Client: The target is a branched-chain amino acid aminotransferase from Nonlabens: MKHLFALIFITLTIVGCRDAQENDETPAVNEDQLEEVAFTNYGDDVTADSYIKSGDLTYLFSQLKPNDTVNVKVRTVINEVCAKKGCWIEVPVGDDQSARVTFKDYGFFLPKNSQGKEVVLSGKAFKSVTSVEDARHYAMDGGKSQEEINDITEDQITLSIVADGALVETYEGADVFVPAPAEESE

The starting design is a 65-residue minibinder: NDYYSEPQMYRILLIAYPEFRGNEAAMREFFRLILEMLEYDLDDPRFEEAARRKERFRREHFGGQ

Predicted structure:
């Protein structure tokens, strides 16, 4: 009786230790699959490889001269998205900054409800400078109060990316413009 | 404001399509087509029509990759 239980448990335990350890020890320490995200492609084809992360954008922009551009592929999270068309998003740049992302020639948009989703962006990074004068004009046109307009006292630098393609974490109910099928082969 | 200003959009267009340099007439028309498309709401049938015209123009003048 006792030897039967011991042999069975010992054998199962040995093999199980190698195989059945998918319990709590699988705390995803080795699960590349847990980090793997299904992506939907918008715009030009993008692959989910060879990307930098949001923290790396801080250094990239810090080295970028006002009139220069640099190619970038970055994997990050969508912090904010245009509620009307999905025609821009904002993504973090390190802890304290954001980049405004637009899509080349507005040939594609991202889902309007994609806030919080992972994104891989491929495109060009640059700095946009808005003079105090122009920034005040935009605020006035946007209906800001005179006090808000008067508070604009310095040139505004916008960290910017124009993306030619994007991968967005696949999710149900993505609210995005679906282009006509005739675009084909482009 | 949902878009960059017109000067900024023009610069962004040149960044995205460097081949526009030296073809200012085509670039201005392409920019006009983009602005026309952006005037329509996404659920307006004219939005999709305008988007198709813009993309056809791009392919005819700057496509070929």
């Amino acid at each position: 009786m006792k030897h039967l239980f011991a042999l069975i448990f010992i054998t199962l335990t040995i093999v199980g230790c190698r195989d059945a350890q998918e319990n709590d020890e699988t705390p995803a320490v080795n699960e590349d699959q847990l980090e793997e995200v299904a992506f939907t492609n918008y715009g030009d084809d993008v692959t989910a490889d060879s990307y930098i992360k949001s923290g790396d954008l801080t250094y990239l922009f810090s080295q970028l001269k006002p009139n220069d551009t640099v190619n970038v592929k970055v994997r990050t999270v969508i912090n904010e998205v245009c509620a009307k068309k999905g025609c821009w998003i904002e993504v973090p740049v390190g802890d304290d900054q954001s980049a405004r992302v637009t899509f080349k020639d507005y040939g594609f948009f991202l889902p309007k409800n994609s806030q919080g989703k992972e994104v891989v962006l491929s495109g060009k990074a640059f700095k946009s400078v808005t003079s105090v004068e122009d920034a005040r004009h935009y605020a006035m046109d946007g209906g800001k109060s005179q006090e808000e307009i008067n508070d604009i006292t310095e040139d505004q630098i916008t960290l910017s990316i124009v993306a030619d393609g994007a991968l967005v974490e696949t999710y149900e109910g993505a609210d995005v413009f679906v282009p006509a099928p005739a675009e084909e082969s482009e | 404001n949902d878009y960059y200003s017109e000067p900024q959009m023009y610069r962004i267009l040149l960044i995205a399509y460097p081949e526009f340099r030296g073809n200012e007439a085509a670039m201005r028309e392409f920019f006009r087509l983009i602005l026309e498309m952006l005037e329509y709401d996404l659920d307006d049938p004219r939005f999709e029509e305008a988007a198709r015209r813009k993309e056809r123009f791009r392919r005819e003048h700057f496509g070929g990759q």

What does the site look like?

Consultant: The binder's three helices gather around a target loop carrying D105 and Y106. Helix 1 also lies against the target's strand residues F126 and V162, while binder L42 and F47 meet target K85, F109 and F177. All structures and binding effects here are predictions, not measurements, and may be mistaken.

Client: Do the binder mutations F30L and K54M improve predicted binding, or are they a liability?

Consultant: They're predicted to be a severe liability. In the starting design, F30 in helix 2 rests against target D105, and K54 in helix 3 gives that aspartate a salt bridge and a backbone hydrogen bond. Methionine cannot replace those polar bonds, a plausible cause, but the mutations come together and the mutant cannot be placed reliably. The start remains our baseline, the design each mutant is built on and compared with.

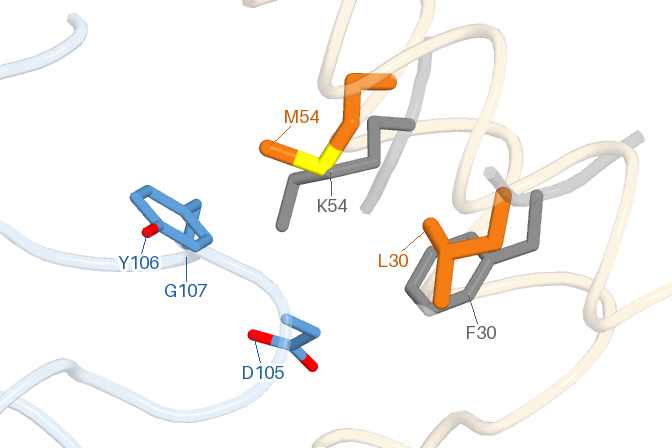
Binder mutations K54M and F30L near target D105, Y106 and G107, with old side chains gray, new ones orange and target residues blue. The close-ups each come from a single predicted structure, whose polar contacts are dashed; the discussion ignores those that don't recur across predictions.

Client: How do I12M and I34Y change affinity for the target?

Consultant: They're expected to lower it sharply, so the baseline stays. Binder I12 in helix 1 touches target F126 and V162, and binder I34 in helix 2 touches target D105 and Y106. Longer or bulkier side chains may crowd these spots, though there is no dependable model of the mutant complex to confirm it.

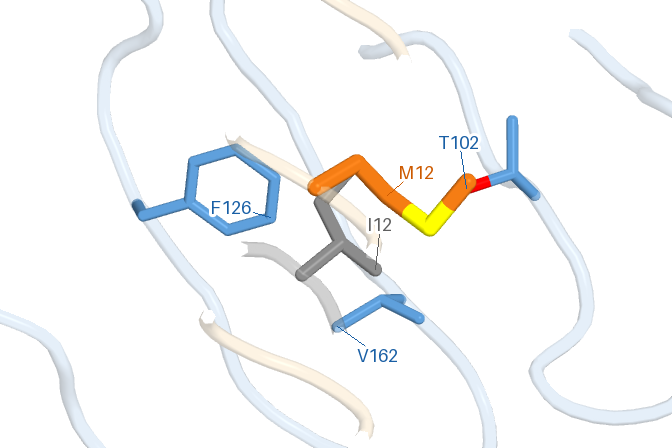
Binder mutation I12M beside target T102, F126 and V162.

Client: Does binding survive D2Y and K54E intact?

Consultant: No, predicted binding weakens greatly, and both are dropped. D2, in the binder's opening loop, has a salt bridge to target K84 that tyrosine cannot form. K54E puts a negative charge where lysine paired with target D105. Repulsion is a reasonable guess, but how this mutant would sit is uncertain.

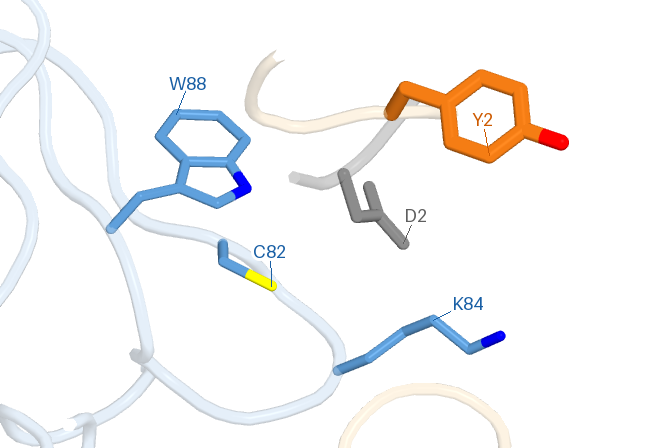
Binder mutation D2Y beside target C82, K84 and W88.

Client: Tell me whether binding rises after D2N and L42P.

Consultant: No, it falls in the prediction, and the baseline holds. Binder N2 loses the aspartate's contacts with target C82, K84 and W88. Proline at binder loop position 42 keeps target K85 and F177 but loses F109. The binder also shifts, and its R11 gives up hydrogen bonds to the target backbone at P66 and K127. Either mutation could be responsible.

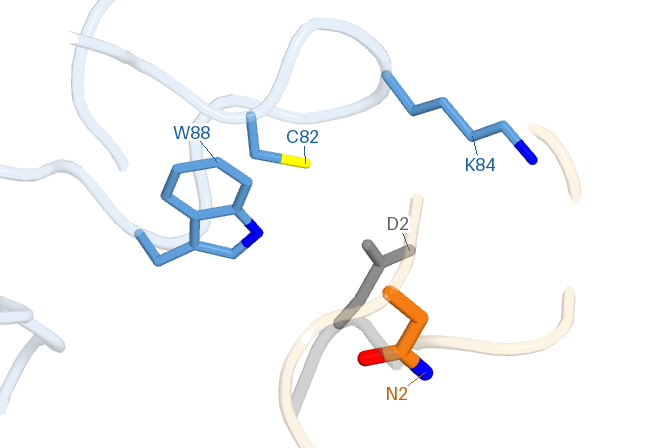
Binder mutation D2N with target C82, K84 and W88.

Client: Is I12A a help or a liability?

Consultant: It improves predicted binding and becomes the baseline. Where isoleucine packed against target F126 and V162, alanine only grazes them and T102. The contacts alone don't explain the gain. Perhaps a small side chain lets helix 1 settle more comfortably against the target's strands.

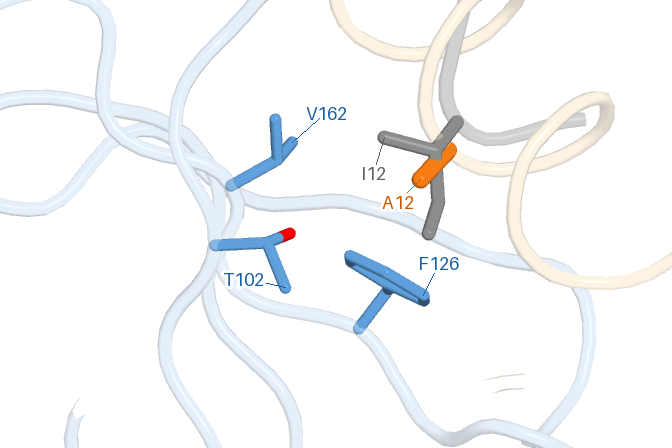
Binder mutation I12A facing target T102, F126 and V162.

Client: What do Q8L and M37D do to affinity?

Consultant: Modelled affinity drops steeply, so neither is kept. In helix 1, binder Q8 only brushed target S128, V129 and T130, whereas leucine lies against target R100 and F126. In helix 2, M37D trades packing on target Y106 for a backbone hydrogen bond to target K85, and binder L42 and F47 lose their packing on that lysine. I suspect the cost lies in replacing a hydrophobic contact with a charge.

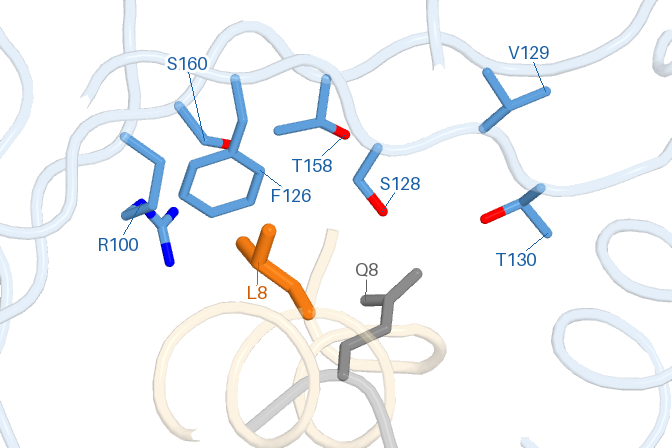
Binder mutation Q8L among target R100, F126, S128, V129 and T130.

Client: Does binding hold up under D2Q and R59H?

Consultant: Yes, it's predicted to stay about the same, which leaves the baseline in place. Here binder D2 merely rests on target W88, and glutamine lets that contact go, apparently at little cost. Binder position 59, in helix 3, has no lasting contact with the target as either residue.

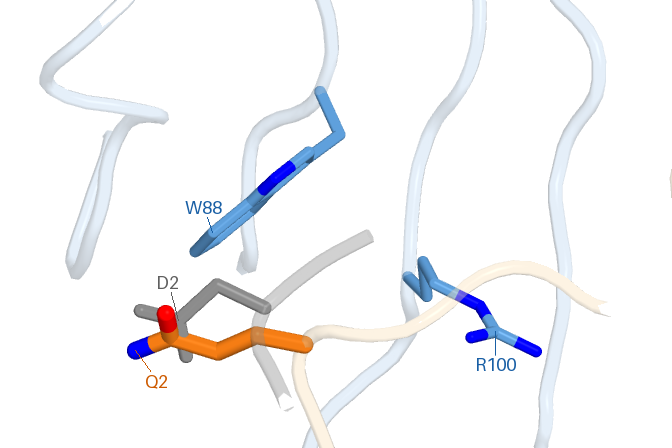
Binder mutation D2Q near target W88 and R100.

Client: Does binding rise after F30Y?

Consultant: No, computed binding stays essentially flat, and the binder keeps F30. Tyrosine preserves the ring's contact with target D105 and adds a hydrogen bond to it. That bond may only repay the cost of taking the hydroxyl out of water.

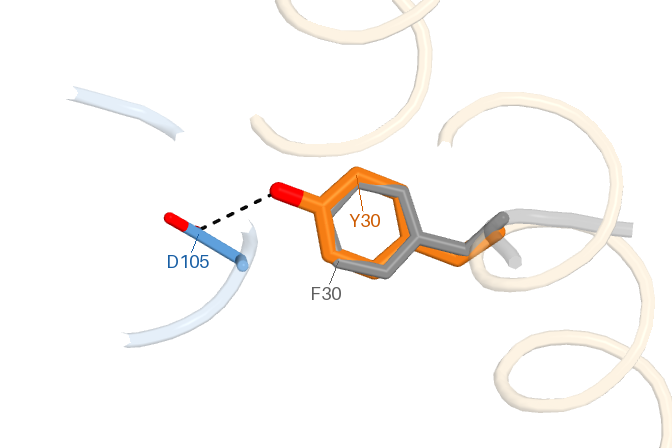
Binder mutation F30Y next to target D105.

Client: Do L38E and E55Q improve binding, or detract from it?

Consultant: They're a predicted liability and aren't carried forward. In helix 2, binder E38 retains the backbone hydrogen bond to target K85 but touches target C87 instead of Y106. In helix 3, E55Q removes a negative charge near target D105, which ought to help. Yet the binder shifts, and its I15 leaves target T69 and K124. Losing leucine's packing may outweigh any electrostatic relief.

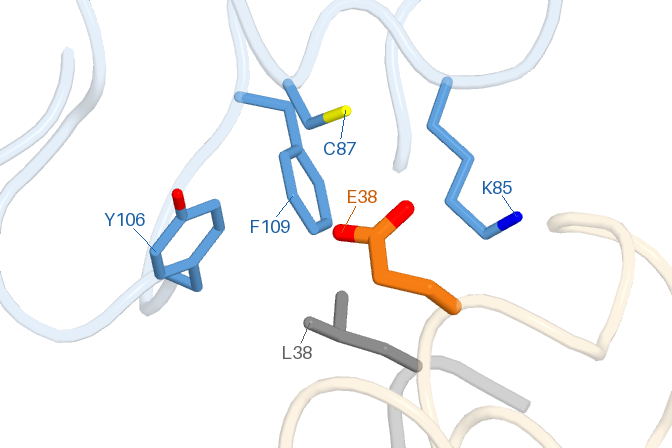
Binder mutation L38E among target K85, C87, Y106 and F109.

Client: How does affinity respond to N1Q and Y4P?

Consultant: It's expected to rise, and both join I12A in the baseline. In the binder's opening loop, position 1 moves its glancing contact from target R100 to K84. Binder Y4 leaned on target R100, while proline skims target T102 and Y106. Binder Y3 now reaches Y106 too, although binder L38 loses its hydrogen bond to target K85. Proline may steady the loop, but its effect can't be separated from N1Q.

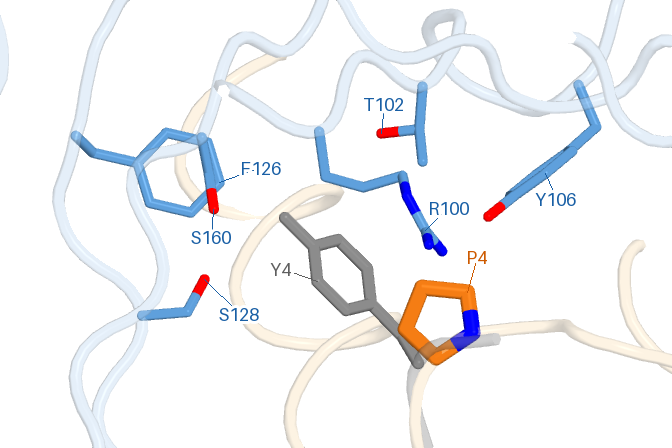
Binder mutation Y4P near target R100, T102 and Y106.

Client: Does binding come through Q8E and R11L intact?

Consultant: Yes, it's roughly unchanged in the prediction, so the baseline stands. Both sit in helix 1. Q8E exchanges a hydrogen bond to target T130 for a salt bridge with target R100 and contact with S128. R11L exchanges hydrogen bonds to the target backbone at P66 and K127 for packing on F126. The gains and losses may cancel.

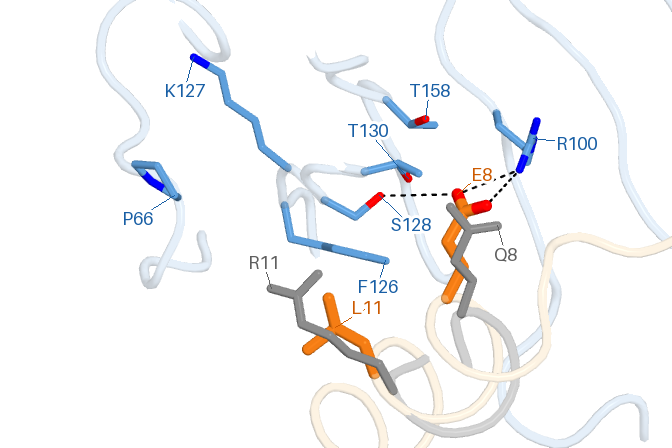
Binder mutations R11L and Q8E with target P66, R100, F126, K127, S128 and T130.

Client: Tell me whether binding goes up with R46E and A51R.

Consultant: No, modelled binding stays about level, and the pair is set aside. Both are in helix 3, where position 46 makes no stable target contact before or after. Binder R51 reaches target F177, which alanine did not, without an evident net benefit.

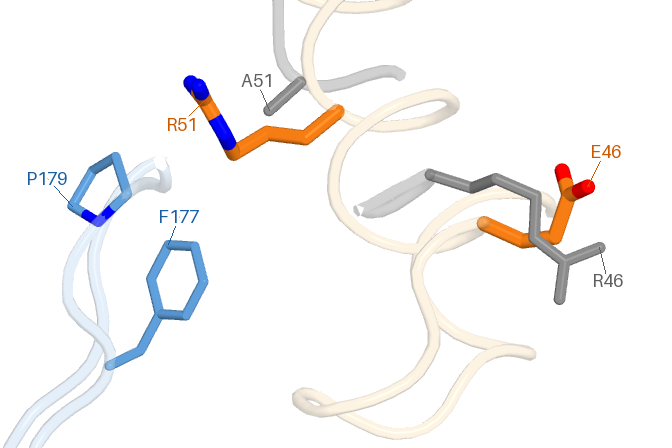
Binder mutations A51R and R46E, shown with target F177 and P179.

Client: Are Y17L and I34K an improvement or a liability?

Consultant: A major liability, by the prediction, so the baseline is unchanged. Y17, in the binder loop after helix 1, touches and hydrogen-bonds to target D105, and leucine lacks the hydroxyl for that bond. I34K may bury a charge where isoleucine fitted against target D105 and Y106. With no trustworthy placement for the mutant, both explanations are tentative.

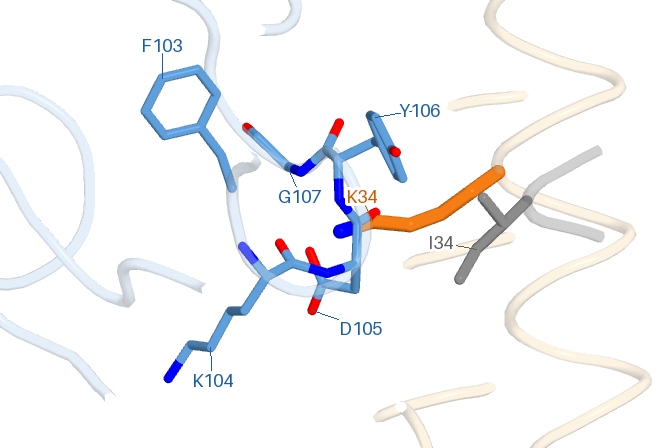
Binder mutation I34K, overlaid on the earlier design's pose, near target K104, D105 and Y106.

Client: How do A12V and L42I affect affinity?

Consultant: They lower predicted affinity greatly, and neither stays. Binder V12 presses on target F126 and V162, which alanine hardly reached, while binder I42 loses leucine's contact with target F109. Binder L13 and I34 also come away from target D105. Extra bulk at 12 could displace helix 1, or isoleucine's branching could fit poorly at 42.

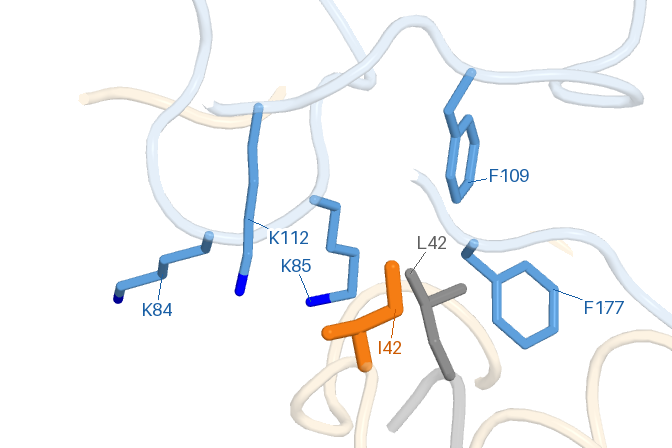
Binder mutation L42I beside target K85, F109 and F177.

Client: Does binding survive Y3L and A51R?

Consultant: Yes, and it's predicted to improve, making this the baseline. In the opening loop, binder L3 packs against target C87 and Y106 as tyrosine did. Binder R51 adds contacts with target F177 and P179, and binder L38 regains its backbone hydrogen bond to target K85. Since A51R was neutral alongside R46E, Y3L or the combination may matter, but neither mutation appears alone.

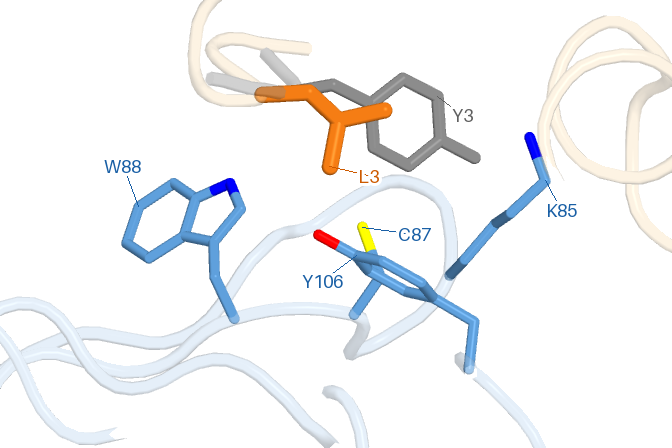
Binder mutation Y3L among target K85, C87, W88 and Y106.

Client: Which design is best overall?

Consultant: The one carrying N1Q, Y3L, Y4P, I12A and A51R, predicted to bind far better than the start, with a confidently modelled interface: QDLPSEPQMYRALLIAYPEFRGNEAAMREFFRLILEMLEYDLDDPRFEEARRRKERFRREHFGGQ

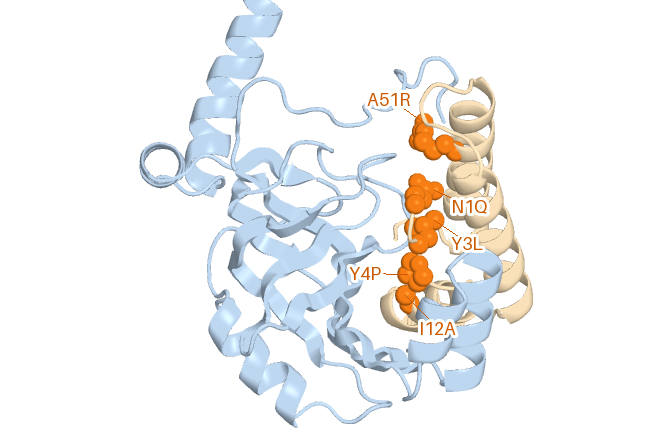
The whole final complex, with the target pale blue, the binder pale orange and side chains that differ from the start as orange spheres.

Client: So what does this target want from a binder?

Consultant: The predictions favor surrounding target D105 with a positive charge at binder position 54, a hydrogen-bonding tyrosine at 17 and an aromatic ring at 30. They favor hydrophobic side chains at binder positions 3, 34, 37 and 38 around target Y106, and binder L42 with F47 against target K85, F109 and F177. Facing target F126 and V162, they prefer a small alanine at binder position 12, the only gain traced to a single mutation, while binder I15 supplies packing. The binder pairs Q1 with P4 and L3 with R51 are also favored.

The predictions argue against charges at binder positions 34, 37 and 38, bulk at 12, proline or isoleucine at 42, and losing K54 or Y17, although most of these warnings rest on paired mutations.